Designing a minibinder against a Rhodospirillales protein phosphatase

The most distinctive residue at this site was a tryptophan, set in a helix near the start of the target, a protein phosphatase from Rhodospirillales. The binder was an 87-residue helical miniprotein. All structures and binding effects described here were computed, and none was measured.

Target sequence: MALPQDPASLNAAAAWQPDLILTLMTVDEIAAKGVTNAVTDVAKLVTDWRHAPIIDYGVPGPAFEAAWPALSTDLHQLIDDGKRVLIHCHGGIGRSGLISARLLVDRGLSPAAAVAAVRSVRPGAIETAEQEHSLTAYAAQK

Starting binder: SEEEEEEEERKERAIKSLEELAEELKKGDEKSKEFAKAIEAFIEKVKEMKPEEKKEAIEGLAEKAKKLPDEEIGKKFFFLNIMIMLL

In silico complex, binder last:
Amino acid sequence: MALPQDPASLNAAAAWQPDLILTLMTVDEIAAKGVTNAVTDVAKLVTDWRHAPIIDYGVPGPAFEAAWPALSTDLHQLIDDGKRVLIHCHGGIGRSGLISARLLVDRGLSPAAAVAAVRSVRPGAIETAEQEHSLTAYAAQK
Amino acid sequence: SEEEEEEEERKERAIKSLEELAEELKKGDEKSKEFAKAIEAFIEKVKEMKPEEKKEAIEGLAEKAKKLPDEEIGKKFFFLNIMIMLL
């Protein structure tokens, strides 16, 4: 999902009543884009706010991968309990699409099917060949 | 067993979430209403589906979700959460 940056977008996110919000933007990106207030406003929508940064146009790095086993376990449990998980970056296309596809791969979809499913929700999701390749590599580790 | 009870409860929550999504979609435009009808048809058949049939049906629902406008992005992400729950 794209970062809400106006009242209408923030209200739309709030109306969905997410139980957890996962922010994928780096601290440096947030500062450079001048969106600290927007990210703070999003984090205030929930009590369970998580921050797992990925570089813009990038793939998960070592810090993300170290955190991912515990984070993914929590996300899958929340989803199985019928809770609403909102995953966002800045544009809502690349990084959030990739992590959403990981969750589908965890559930048994092939990388190609997971990409197609995420792109059906958000056209153009998963912006780079490197991001698609990282998903294939992730699936191979299963 | 506990595993069978948890799976059945998860299926029930997934169906309830699909019903909720369909109710909200009925308030929207024609594409939203078409998606709602497809969801309702899926709900009626899902208990009889084999795993591969379910995956194929979910992919078909995803194609209808794709046609929703950007204003419906919250409903699209709700559907994504439900797809994960169903799989």

In the starting model, the binder's fourth helix laid Phe78 and Asn81 against that tryptophan, Trp16. Farther along, the binder's Ile84 sat among the target's Ile79, Leu103, Leu104 and Arg107. The binder's first helix added polar contacts around the target's Asp80 and Arg84. Each round was compared with the best design so far, which I call the parent.

Round 1 put glutamate in place of the binder's Asp70, a loop residue with no steady target contact. In silico, the change raised affinity, and this variant became the parent. Glu70 had no steady contact either. It kept the negative charge on a longer side chain, but the contacts did not explain the gain.

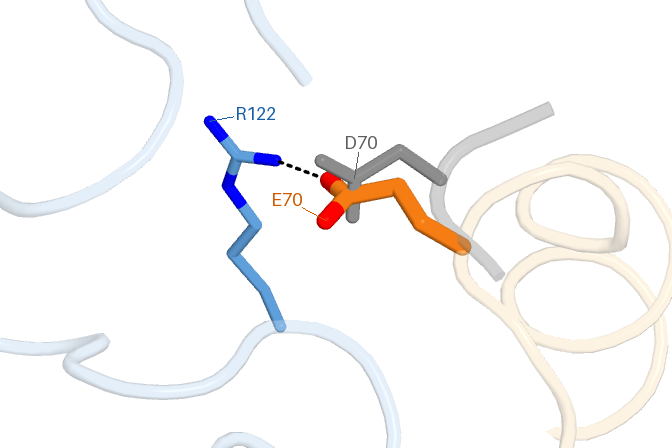
Glutamate in place of Asp70 near the target's Arg122, with the old side chain gray, the new one orange and target residues blue. In every panel, a dashed line is a polar contact in that particular model; some don't hold up in repeat predictions, and the text doesn't count them.

Round 2 combined glutamate in place of Ala65 with isoleucine in place of Phe78. Ala65, in the third helix, had only grazed the target's Ser120, while Phe78 had rested on its Trp16 and Arg84. The variant was predicted to bind far less tightly than the parent and was dropped. It could not be placed on the target with confidence. Losing a flat ring against the tryptophan may have hurt, but so may the added charge.

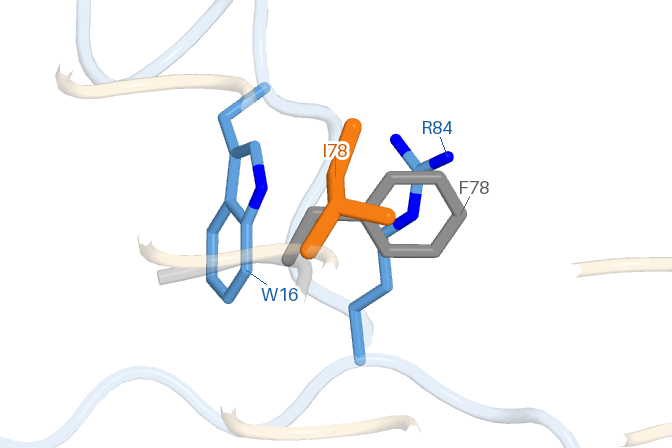
Isoleucine in place of Phe78, with the target's Trp16 and Arg84.

Round 3 tried methionine in place of Phe77, which had touched the target's Met1, Trp16 and Val121. Against the parent, it tied on predicted affinity and was not kept. Met77 retained only the Trp16 contact, and the binder's Arg10 lost a salt bridge with the target's Asp80. Position 77 apparently did not need an aromatic ring.

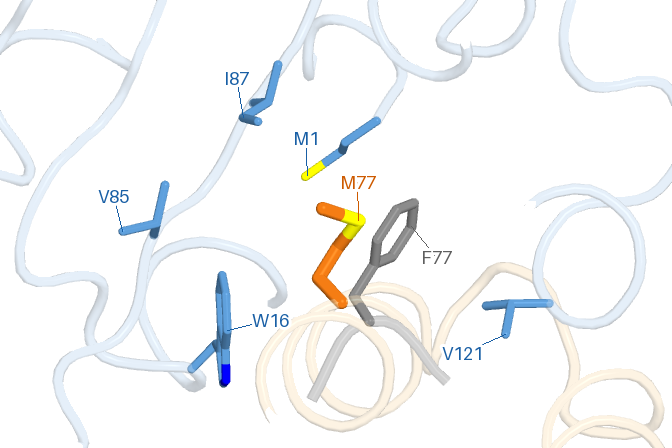
Methionine in place of Phe77, with target residues including Met1, Trp16 and Val121.

Round 4 paired tyrosine in place of Glu20 with leucine in place of Ala62. Glu20, in the first helix, had formed a salt bridge with the target's Arg84, and the backbone of Ala62, in the third, had hydrogen-bonded to its Ser120. The pair was flagged as probably looser than the parent, which stayed. Leu62 lay against the target's Ala117 and Ser120, but Tyr20 hardly reached Arg84, and several other contacts were rearranged. The lost salt bridge was a plausible cost, though neither change was tested alone.

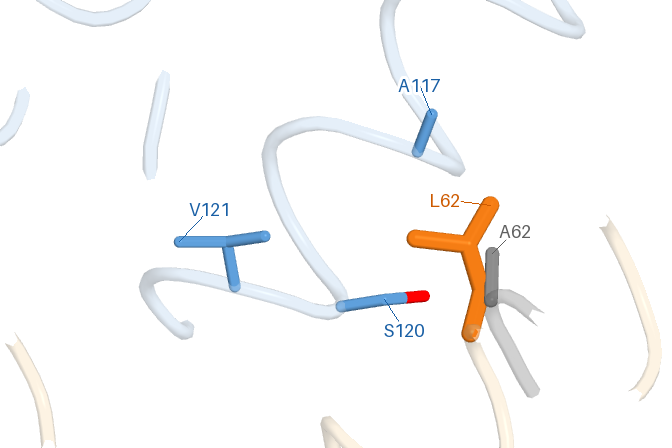
Leucine in place of Ala62, with the target's Ala117, Ser120 and Val121.

Round 5 put histidine in place of Glu30, a second-helix residue with no lasting contact with the target. The model suggested that this hindered recognition, so it was discarded. His30 made no lasting contact either, leaving nothing at the interface to account for the loss.

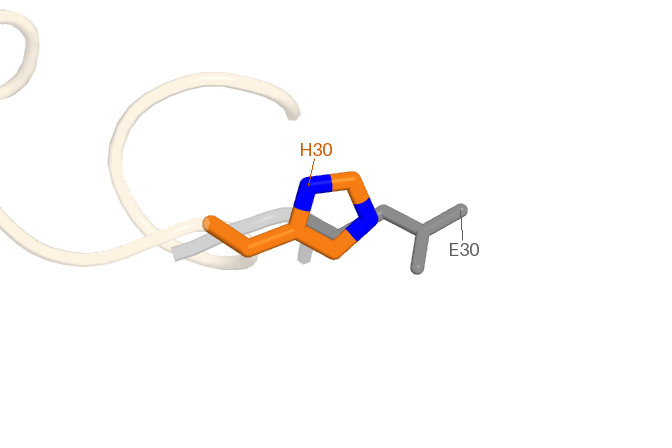
Histidine in place of Glu30, with no target residue close enough to draw.

Round 6 tried methionine in place of Gly74, in the fourth helix, whose backbone had hydrogen-bonded to the target's Trp16. In silico, affinity rose by a large margin, and the variant became the parent. Met74 spread across the target's Met1, Ala12, Ala13 and Trp16, while the binder's Phe77 came away from Trp16. The long, flexible side chain probably buried a nonpolar patch that glycine had left uncovered. Methionine also suits a helix better than glycine does, which may have helped.

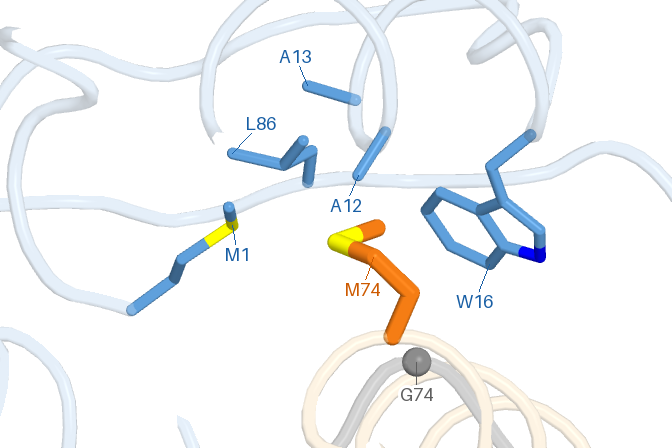
Methionine in place of Gly74, with the target's Met1, Ala12, Ala13, Trp16 and Leu86.

Round 7 put arginine in place of Met85, which had rested on the target's Ile79 and Gly82 from the end of the fourth helix. This variant was expected to bind much less tightly than the parent and was set aside. Arg85 touched Ile79 and Asp80 and hydrogen-bonded to the Ile79 backbone, but left Gly82. I inferred that the spot preferred nonpolar cover, and that a hydrogen bond did not repay the cost of pulling a charge out of water.

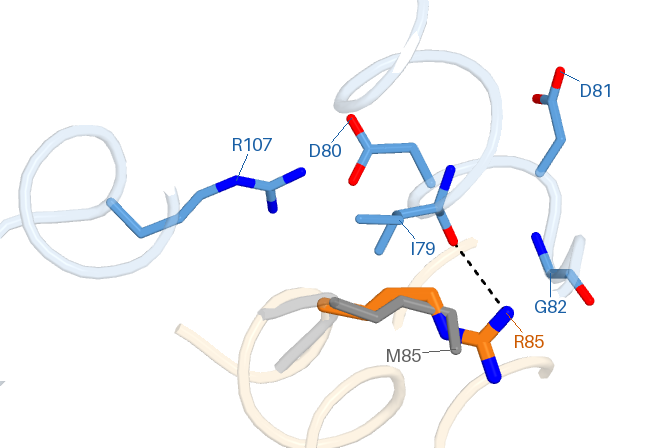
Arginine in place of Met85, with the target's Ile79, Asp80, Asp81, Gly82 and Arg107.

Round 8 combined aspartate in place of Phe78 with arginine in place of Met85. In the parent, these positions covered the target's Trp16 and Arg84, and its Ile79 and Gly82, respectively. The variant lost heavily on predicted affinity and was not kept. Asp78 hydrogen-bonded to Trp16 and formed a salt bridge with Arg84, while Arg85 touched Ile79, Asp80 and Gly82. Elsewhere, the binder's Glu20 lost its own bridge to Arg84, and Glu70 lost an apparently intermittent one to the target's Arg122. Arg85 alone had already been very costly, so the aspartate's share was unclear, but its new polar bonds did not rescue the design.

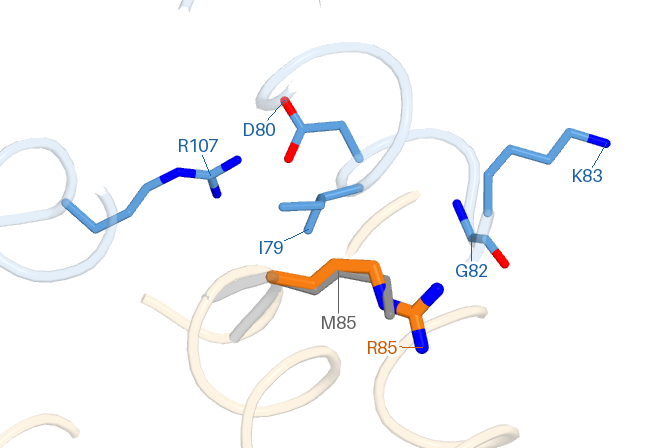
Arginine in place of Met85, with target residues including Ile79, Asp80 and Gly82.

Round 9 revisited those positions and their target partners, with tyrosine in place of Phe78 and asparagine in place of Met85. It was flagged as probably far looser than the parent and dropped. Tyr78 kept the contacts with Trp16 and Arg84. Asn85 touched Ile79 and hydrogen-bonded to its backbone but did not reach Gly82, and the binder's Ala62 lost its bond to the target's Ser120. With the ring at 78 preserved, suspicion fell on the short, polar residue at 85.

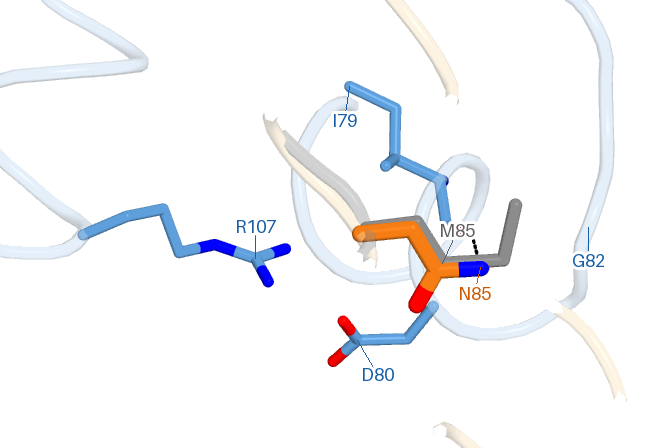
Asparagine in place of Met85, with the target's Ile79, Asp80, Gly82 and Arg107.

Round 10 brought glutamine in place of Ala62 and isoleucine in place of Phe77. Ala62 had offered a backbone hydrogen bond to the target's Ser120, and Phe77 had leaned on its Met1 and Val121. The model suggested that the pair enhanced recognition, and both changes were carried forward. Gln62 lay against the target's Ala117 and Ser120, and Ile77 settled on Trp16. Either could have supplied the gain. Leu62 had touched the same residues in a losing variant, so those contacts alone did not guarantee an improvement.

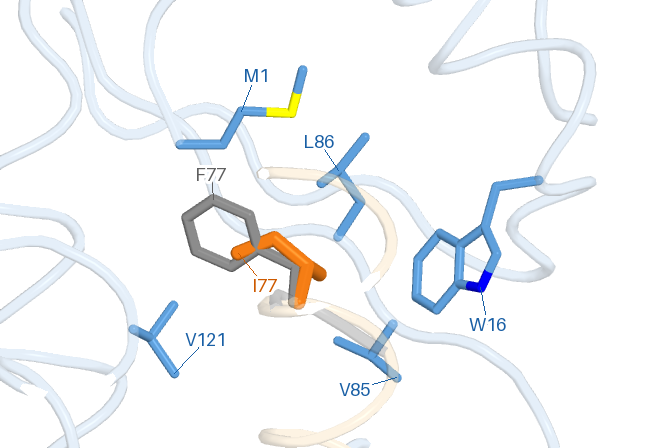
Isoleucine in place of Phe77, with target residues including Met1, Trp16 and Val121.

Round 11 tried valine in place of Met74 and phenylalanine in place of Asn81. Met74 had covered the target's Met1, Ala12, Ala13 and Trp16, while Asn81 had touched Trp16 and hydrogen-bonded to the backbone of the target's Val85, in a strand. In silico, affinity fell sharply, and the parent stayed. No reliable binding arrangement emerged. Valine has less reach than methionine, and phenylalanine is bulky and lacks asparagine's hydrogen-bonding amide, so either change could have been responsible.

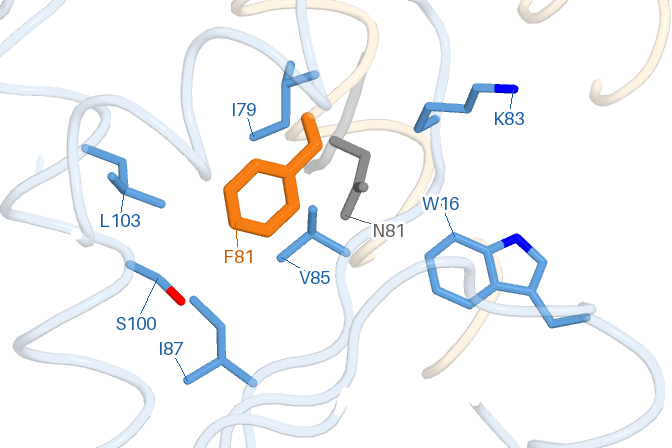
Phenylalanine in place of Asn81, overlaid on the parent's pose, with target residues including Trp16, Ile79 and Val85.

Round 12 tested tyrosine in place of Phe78 by itself, at the position resting on the target's Trp16 and Arg84. The variant was predicted to bind about as tightly as the parent, so phenylalanine remained. Tyr78 kept both contacts and added a hydrogen bond to Arg84, which apparently bought little over bonding to water. Although the parent had changed since round 9, the tie supported Asn85 as the main cause of that loss.

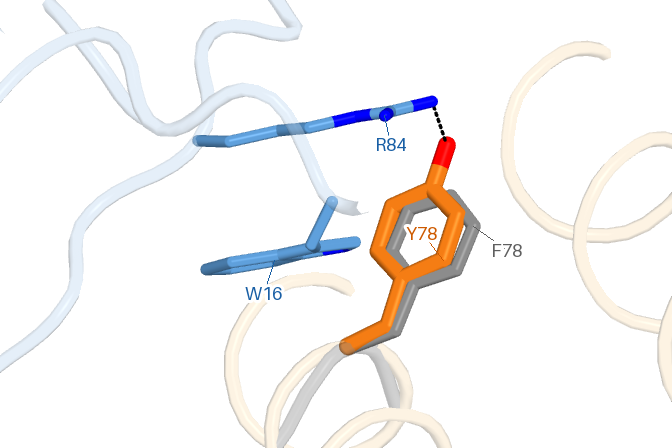
Tyrosine in place of Phe78, with the target's Trp16 and Arg84.

Round 13 put glutamate in place of Ile84. The isoleucine had nestled among the target's Ile79, Leu103, Leu104 and Arg107, with its backbone hydrogen-bonded to Arg107. Against the parent, the variant lost badly on predicted affinity and was rejected. The model found no convincing way to dock it. Burying a carboxylate in this mostly hydrophobic pocket was probably too costly, even with an arginine nearby.

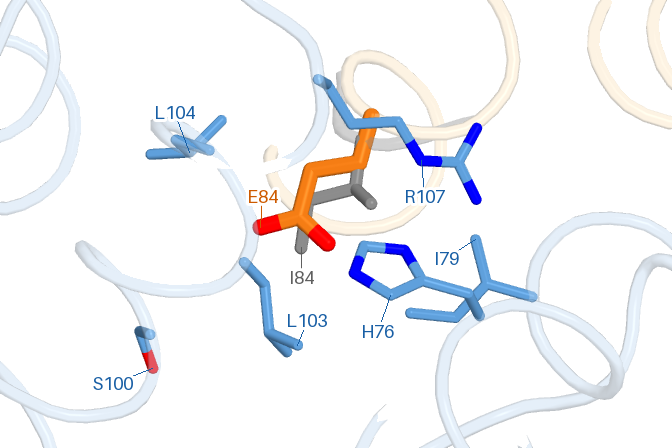
Glutamate in place of Ile84, overlaid on the parent's pose, with target residues including Ile79, Leu103, Leu104 and Arg107.

Round 14 tried valine in place of Ile77, which had rested on the target's Trp16. It was flagged as probably indistinguishable from the parent, and isoleucine stayed. Val77 touched the target's Met1, Trp16 and Leu86. As with methionine earlier, this position seemed to accept nonpolar side chains of varied shape, and touching more residues did not mean a better prediction.

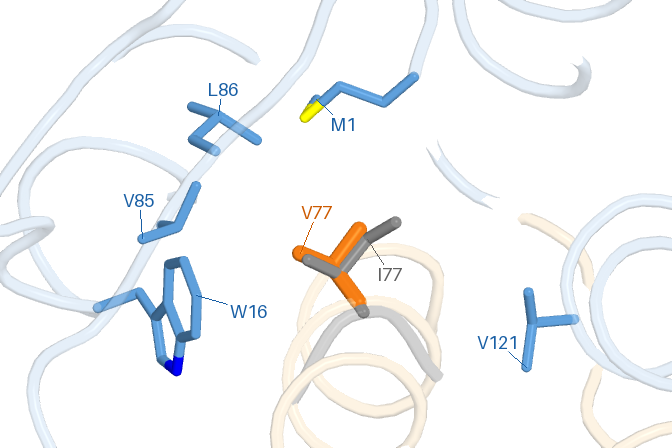
Valine in place of Ile77, with target residues including Met1, Trp16 and Leu86.

Round 15 combined glutamine in place of Glu70, which had no steady target contact, with proline in place of Met85, which had covered the target's Ile79 and Gly82. The model suggested that this greatly hindered recognition, and neither change was kept. Neither new residue held a steady contact, and the binder shifted on the target. Its Gln62, Met83 and Ile84 lost touch with the target's Ser120, Ala117 and Leu103, respectively. Proline probably removed the cover at 85 and distorted the helix end, though the lost charge at 70 may have contributed.

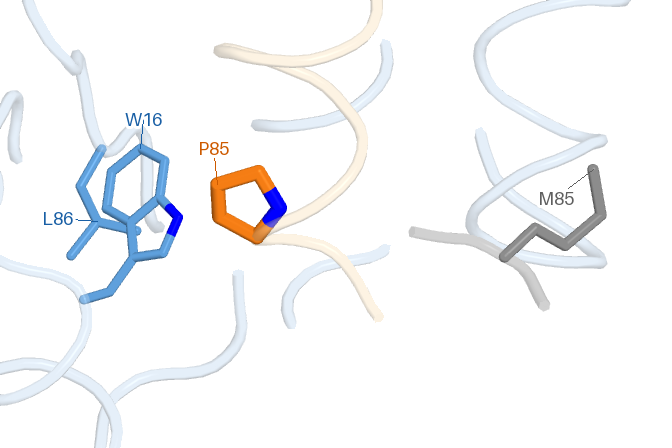
Proline in place of Met85, with the parent overlaid on the new pose and the target's Trp16 and Leu86 drawn.

Round 16 put tyrosine in place of Ile84, the residue in the pocket formed by the target's Ile79, Leu103, Leu104 and Arg107. In silico, this lowered affinity, and the parent stayed. Tyr84 still touched Ile79, Leu103 and Leu104, kept the backbone bond to Arg107 and added a hydrogen bond to the backbone of the target's Ser100, but no longer lay against Arg107. The pocket seemed to tolerate a large ring better than a charge, while fitting a compact aliphatic side chain best.

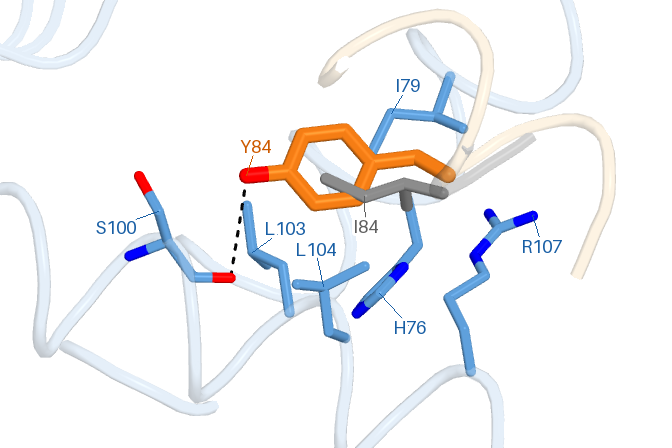
Tyrosine in place of Ile84, with target residues including Ile79, Ser100, Leu103, Leu104 and Arg107.

The best design overall came from round 10 and carried Gln62, Glu70, Met74 and Ile77. It was predicted to bind far more tightly than the starting binder, with a confidently modelled interface.

Final binder: SEEEEEEEERKERAIKSLEELAEELKKGDEKSKEFAKAIEAFIEKVKEMKPEEKKEAIEGLQEKAKKLPEEEIMKKIFFLNIMIMLL

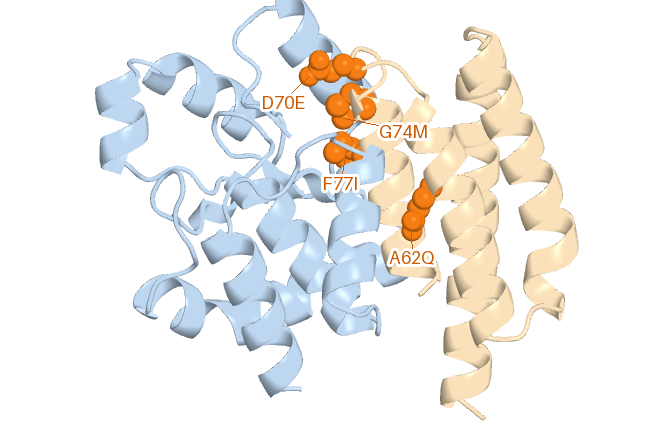
The whole final complex, with the target pale blue, the binder pale orange and side chains that differ from the start as orange spheres.

For this target, the predictions favored a binder whose fourth helix covered both the Trp16 surface and the pocket around Ile79, Leu103 and Leu104. On the tryptophan side, they favored a long nonpolar side chain at binder position 74, where methionine gave the clearest gain. Position 77 accepted several hydrophobic residues, and 78 did equally well with phenylalanine or tyrosine. On the pocket side, they favored isoleucine at 84 and methionine at 85. Gln62 near the target's Ser120, Asn81 bonded to its Val85 backbone and Glu20 paired with its Arg84 were sensible to keep, though none was tested alone. Glutamate also came out ahead of aspartate at 70 and histidine at 30, for reasons the contacts did not reveal.

The predictions argued against a charge or a bulky ring at 84, and against polar residues or proline at 85. Above all, they gave no support to trading nonpolar packing for an extra hydrogen bond or salt bridge.